Student: The target is the flagellar protein FlgN from Bacillota: MDSLYQLLKEYTEIYKMFLELEYDKYEAVIEDDVIALDNIVSQEEVYYLQMKGIEHKREKLLNSLELSGKTLKEIIDAAENESKIKLQEQFEELNNKIKELNKINDLLKIVIEVRLRRINNKMNNLGEKENIYTNDKSKNVTEGLLISHKI

The starting binder is: SYVERLIARARRLIRDPSVSGSSRRILRALLRTAEYYDRHFRLPEDRGDAAIAFLTGQSVAAVAAARQ

Predicted starting complex, target first:
């Protein structure tokens, strides 16, 4: 039970790091800081691999405790009062971090789409200024942008 | 995807000899920015769905659907 509590703390720490990086990414997008964006995305890839490692730890721990296939709720329901309280509190903290992460990631997707539209418009203006020809180069890009806007 | 088409278009414009040096510098900055945004969309949206399913008692499919 103490090992399971420590595992939930490891999960919570990884989600805290993801959440922090999502907030940093939002600010980098607003500031057009592409160097910061590159660093943040690279760091997210590292934390994703760390999370997969924690998932392997979980599988081994549950197997060693003969709890494979049990949910956290089932384990908490069978736990002693002190262990139950610790696990429930840690789960609540973890769940709150996951909810917050989903909200900021949804906002990020919207902001990035707006920025991609600005890039498209700047490329259209440069193409016209430079008299660069394709049959439907600017129409294709503009058409794609309009489709994404209709949601 | 939309961002992939932007990247491809920027790469074509950068190689066009009729593009001025100043416009080419702007295009390279835009391309770099679009490439970084593309990396965001390529990150797995599954940031622990199996762990969340374990924590909540939901199926992995239900966890994935709730992210939408």

All structures and binding outcomes here are computed rather than measured.

What does Y36→L do in the binder's second helix, where the tyrosine grazes target V41?

Tutor: It is predicted to diminish binding. The leucine packs against target E44 and the binder shifts, perhaps into a poorer fit. The starting design remains the reference, the best so far.

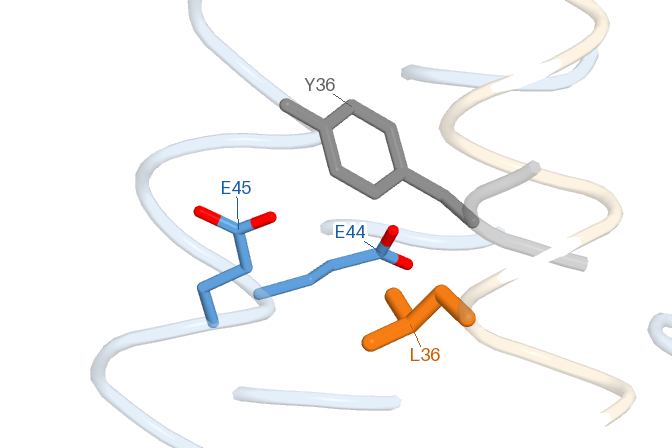
Y36→L near target E44 and E45, with the old binder overlaid on the new pose, the old side chain gray, the new one orange and target residues blue. These views use one predicted model apiece and draw its polar contacts as dashes; some don't hold up in repeat predictions, and the text doesn't count them.

Student: What about Y36→L/G48→R? Binder G48, in the same helix, only brushes target E55.

Tutor: The pair is predicted to be severely damaging. No reliable pose emerges, so there are no contacts to explain why.

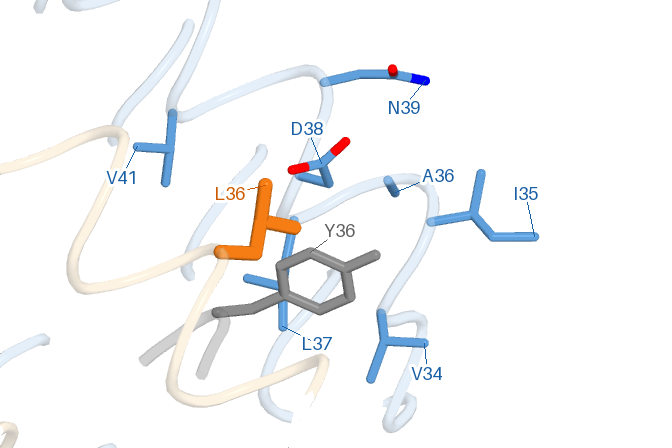
Y36→L overlaid on the reference pose, near target L37, D38 and V41.

Student: And D46→A/G48→R? The aspartate, also in the second helix, lightly touches target Y48.

Tutor: This is predicted to diminish binding sharply. The alanine has no stable contact, while the arginine hydrogen-bonds to target N102. The binder shifts, its R39 loses a salt bridge to target E45, and its F54 leaves target I75. Those losses may outweigh the new bond.

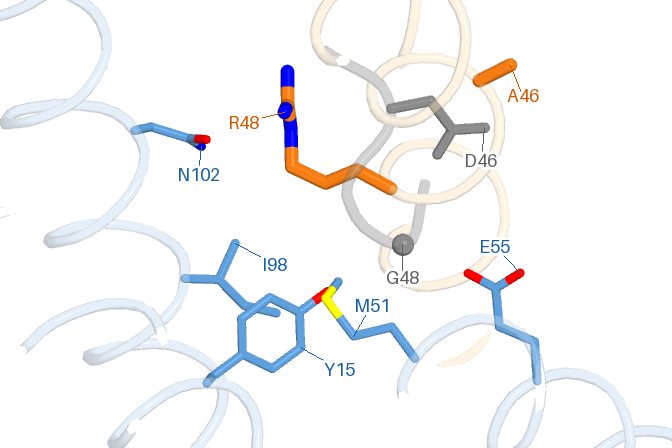
D46→A/G48→R, with target M51, E55 and N102.

Student: How does G48→R fare alone, giving up the glycine's faint contact with target E55?

Tutor: It too is predicted to be very damaging. The arginine finds no steady partner, and binder F54 again loses target I75. In this setting, the long side chain seems to disturb the fit without adding anything.

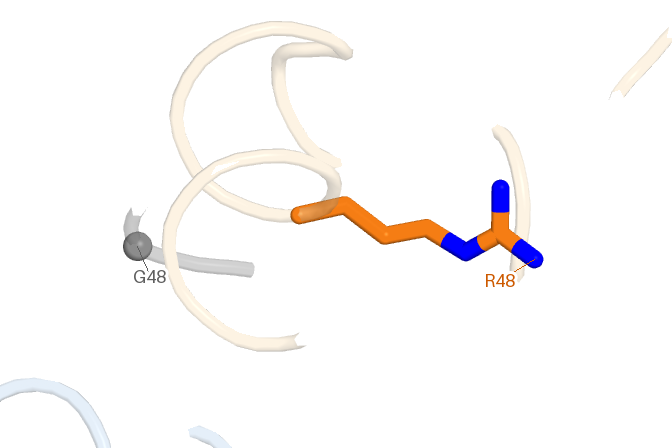
G48→R, with the old binder overlaid on the new pose and no target residue close enough to draw.

Student: What about R9→N/F41→I? Binder R9, in the first helix, grazes target N120, and F41, in the second, has no steady contact.

Tutor: The design is predicted to diminish binding. The asparagine skims target M123 and N124, and the isoleucine packs on target I112. As the pose shifts, binder Y2 meets target R117, and binder A10 and L30 meet target M123. These gains don't explain the decline, and neither replacement can be singled out.

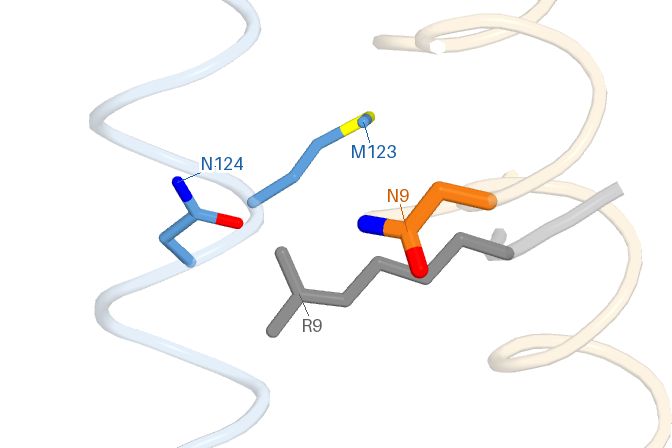
R9→N near target M123 and N124, with the old binder overlaid on the new pose.

Student: What happens with A50→V, where the second-helix alanine just reaches target R58?

Tutor: A large loss of binding is predicted. Valine still only brushes that arginine, so the contacts offer little explanation.

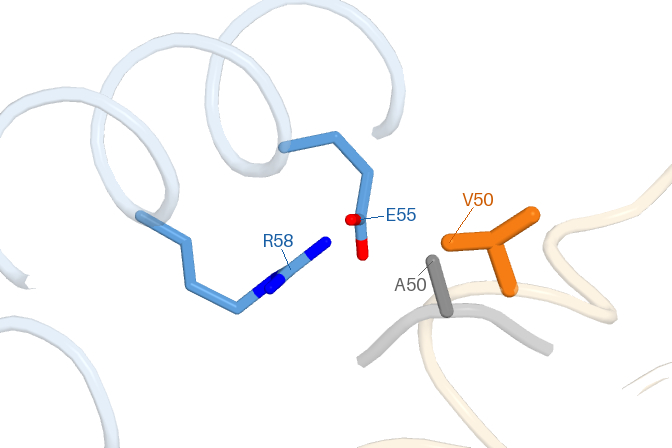
A50→V beside target E55 and R58.

Student: And P44→S? This second-helix proline has no stable contact with the target.

Tutor: That is predicted to boost binding, and the design becomes the reference. Serine barely reaches target N105, but elsewhere binder R9 hydrogen-bonds to target N120, binder Y36 hydrogen-bonds to target D38, and binder H40 packs on target L108. Proline restricts the backbone and cannot donate a helical hydrogen bond, so removing it may let the helix settle better.

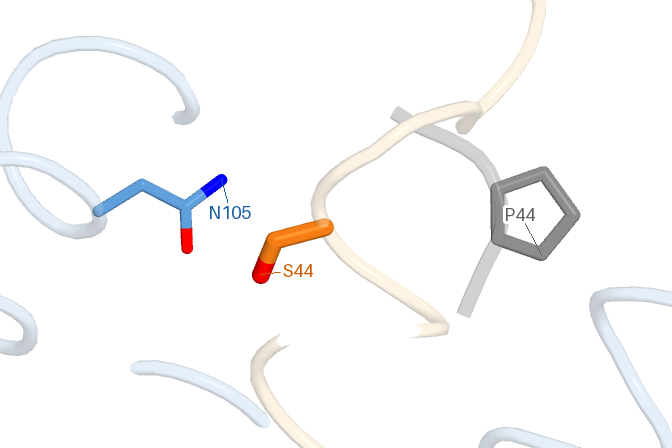
P44→S near target N105, with the old binder overlaid on the new pose.

Student: With S44 in place, what about L30→M/R39→K in the second helix? The leucine packs on target I119 and K122, while the arginine lies against target V41 and forms a salt bridge with E45.

Tutor: Together they are predicted to be highly damaging. Methionine keeps the leucine's partners and adds target M123, but lysine holds no steady contact. Despite some gains elsewhere, binder Y37 loses target V29, and binder L43 loses target E44 and Y48. The broken salt bridge is a plausible cause, though the pair doesn't isolate it.

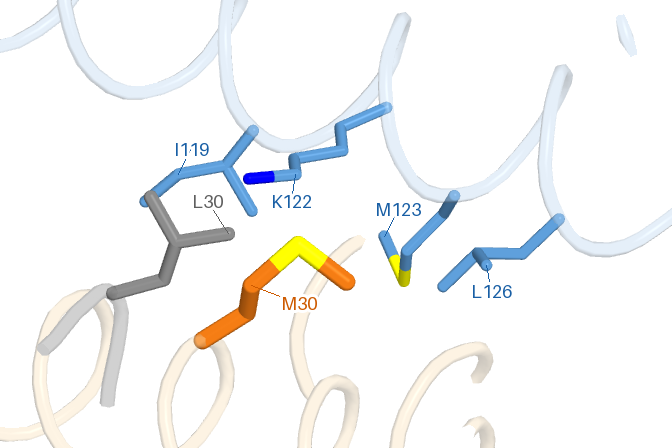
L30→M among target I119, K122, M123 and L126.

Student: How about L27→H/A51→L, in the same helix? Binder L27 rests on target M123 and L126, and binder A51 on target Y11.

Tutor: These are predicted to diminish binding greatly, and no dependable pose is found. Histidine may be too polar for its hydrophobic patch, leucine may be too large for the alanine's space, or both.

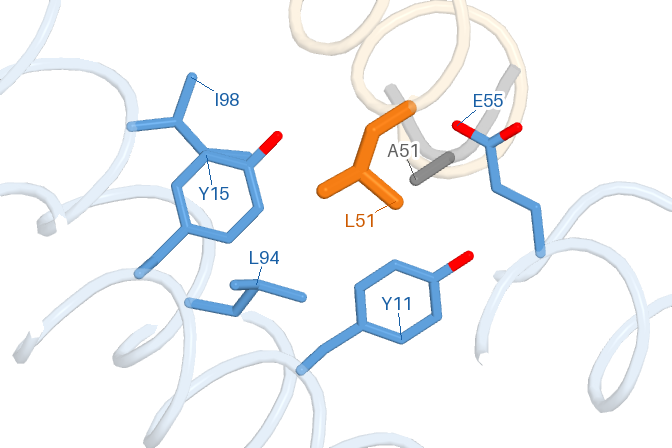
A51→L, with target Y11, L94 and I98.

Student: What does Y36→L do in this reference, where the tyrosine packs on target V34 and D38 and hydrogen-bonds to the latter?

Tutor: It is predicted to be severely damaging. The binder adopts a different pose, with the leucine against target E44, E45 and Y48. Leucine cannot make the tyrosine's hydrogen bond, which may help hold this particular design in place.

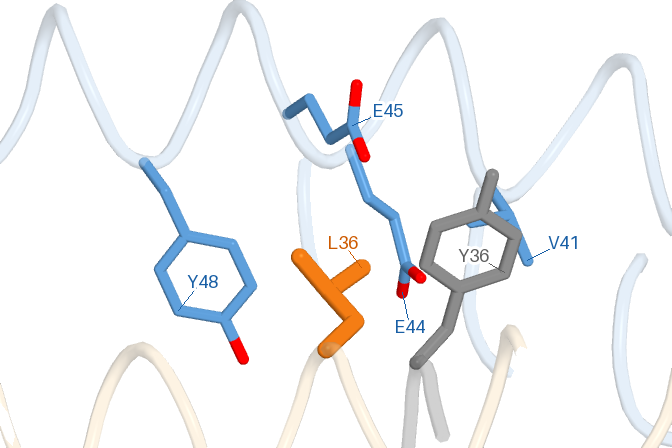
Y36→L near target E44, E45 and Y48, with the old binder overlaid on the new pose.

Student: And G48→R alongside S44? The glycine now lightly touches target Y15, M51 and E55.

Tutor: Here it is predicted to be advantageous, giving a new reference with S44 and R48. The arginine forms a salt bridge with target D106, and binder F54 gains a backbone hydrogen bond to target R58. The earlier R48 designs all retained P44, so removing the proline probably lets the arginine reach an acidic partner.

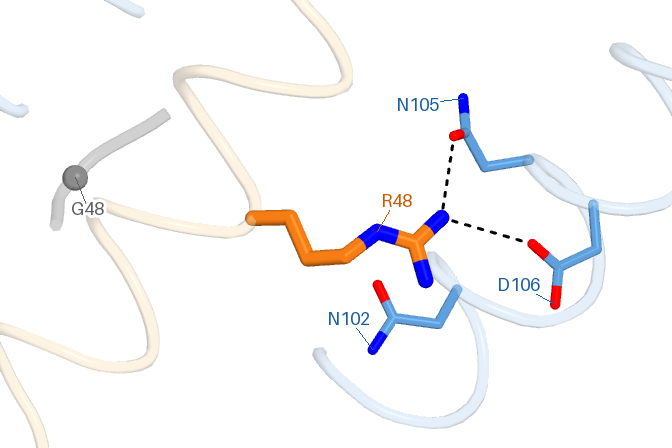
G48→R near target N102, N105 and D106, with the old binder overlaid on the new pose.

Student: What about D46→A on its own, with the aspartate now packed against target Y48?

Tutor: It is predicted to be tolerated, with no real change, so the reference stays. Alanine preserves that packing, although binder A50 loses a backbone hydrogen bond to target Y11. The negative charge appears dispensable.

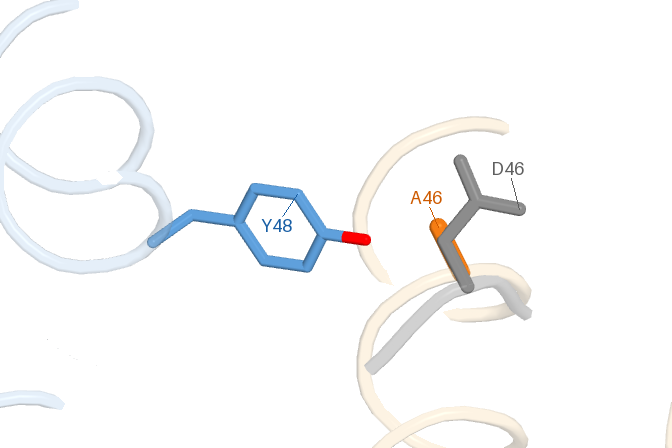
D46→A against target Y48.

Student: And R9→F/L55→Q? The arginine hydrogen-bonds to target N120 and N124 and packs on M123. The leucine, late in the second helix, packs on target F91 and makes a backbone hydrogen bond with L72.

Tutor: Predicted binding is about the same, and neither is kept. Phenylalanine packs on target M123 and L145, while glutamine hydrogen-bonds to target N95. Binder A10 gains target M123, and binder F54 loses its bond to target R58. Polar and nonpolar contacts trade places, so gains and losses may cancel.

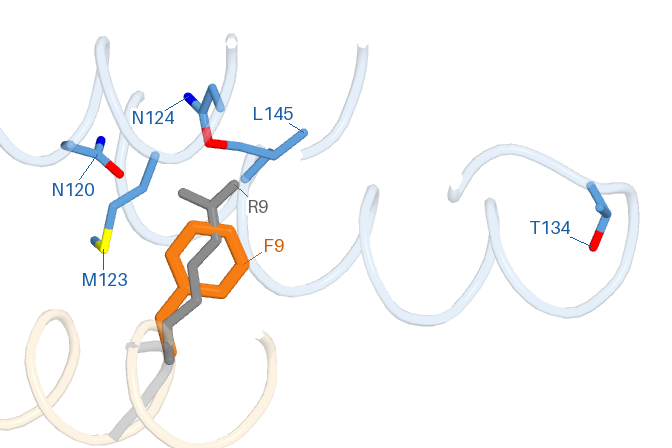
R9→F, with target N120, M123, N124 and L145.

Student: What does R39→Y do to the position that packs on target V41 and pairs with E45?

Tutor: It is predicted to diminish binding drastically, leaving no trustworthy pose. Tyrosine cannot form the salt bridge. Since lysine also lost that contact, arginine's reach and its broad hydrogen-bonding tip may matter as well as its charge.

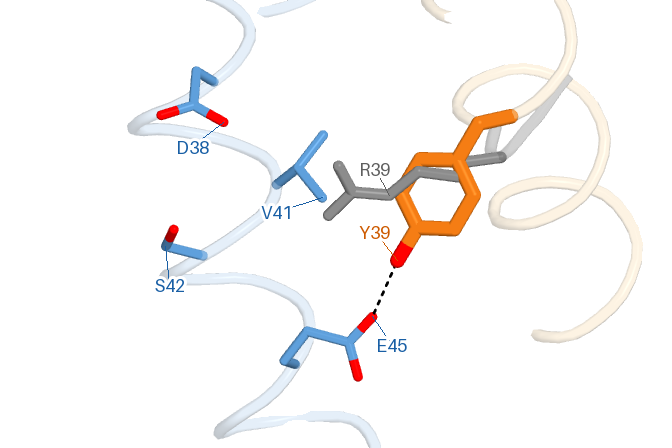
R39→Y, with target D38, V41, S42 and E45.

Student: How about V19→T, in the binder's loop, where valine skims target E130 and I132?

Tutor: It is predicted to be neutral and is not carried forward. Threonine has no lasting contact, and binder L13 loses target I132. This edge of the interface probably contributes little.

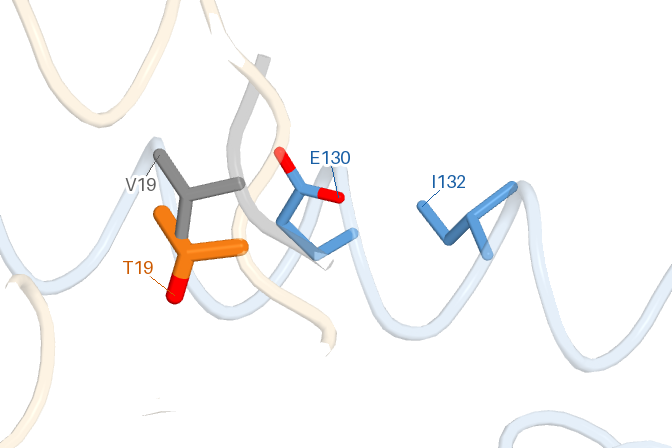
V19→T near target E130 and I132.

Student: And A51→F, with the alanine now against target I98?

Tutor: That is predicted to be very damaging. The ring packs on target Y11, R58, L94 and I98, but the binder shifts. Its second helix gains contacts with target V34, L37 and V41, while its Y2 and V3 lose target L116 and its L13 loses target I132. The bulky ring seems to pry the binder out of position, consistent with the earlier design containing L51.

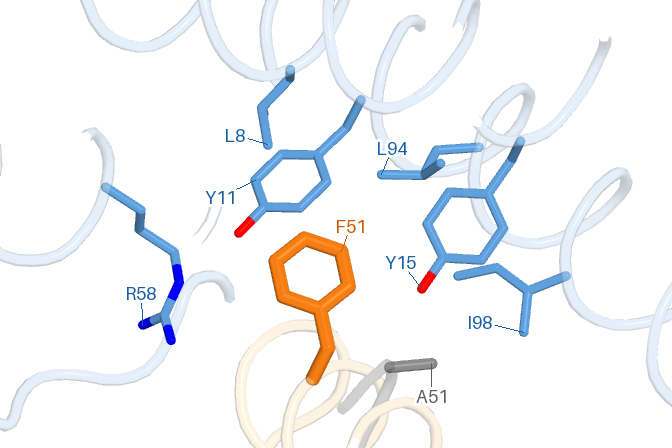
A51→F among target Y11, R58, L94 and I98.

Student: What about Y36→L/A50→V? The tyrosine still packs on target V34 and hydrogen-bonds to D38. The alanine packs on target M51, with a backbone hydrogen bond to Y11.

Tutor: The combination is predicted to boost binding and becomes the reference. Leucine packs on target L37 and D38. Valine keeps the alanine's contacts and adds target Y48 and E55. Binder R47 gains target M51 but loses a backbone hydrogen bond to target Y15, binder F54 loses its bond to target R58, and binder L13 leaves target I132.

Each replacement was unfavorable alone in earlier designs. With S44 and R48 present, the helix may sit where both can pack well, but neither can be credited separately.

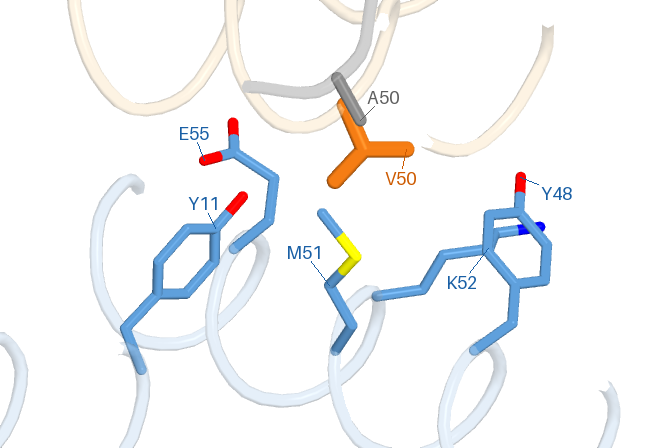
A50→V, with target Y11, Y48, M51 and E55.

Student: Which design is best overall?

Tutor: This one, carrying Y36→L/P44→S/G48→R/A50→V. It has a confidently modelled interface and is predicted to bind far better than the start: SYVERLIARARRLIRDPSVSGSSRRILRALLRTAELYDRHFRLSEDRRDVAIAFLTGQSVAAVAAARQ

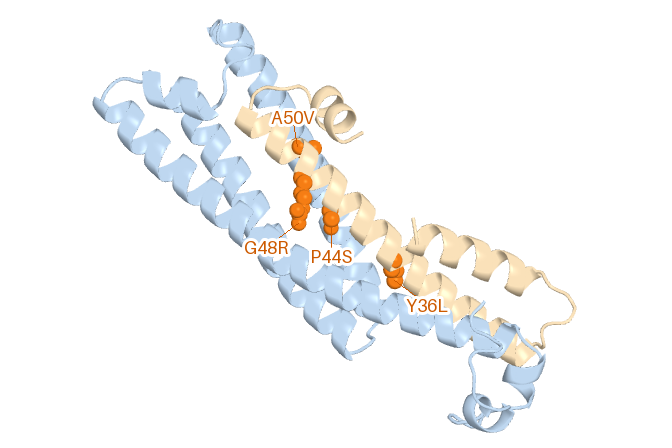
The final complex, with the target pale blue, the binder pale orange and the side chains that differ from the start as orange spheres.

Student: So what does this target want from a binder?

Tutor: The predictions favor hydrophobic packing along both binder helices, supported by well-placed arginines. Binder Y2, V3 and L6 cover target L116, while binder L27, L30, Y37 and F41 line the stretch from target I112 to L126. Binder F54 packs among target L8, Y11, L72 and L94. Several of these positions were never varied, so their roles rest on modelled contacts alone.

For charge, the predictions favor binder R39 facing target D38 and E45, and binder R48 facing target D106, provided serine replaces proline at binder position 44. Binder R32 and R47 also pair with acidic target residues. Binder L36 and V50 are favored as a pair in that setting, while positions 19 and 46 look more permissive.

The predictions argue against replacing binder R39, putting a bulky side chain at binder position 51, or keeping P44. They also caution against assuming that a replacement behaves the same way once the residues around it change.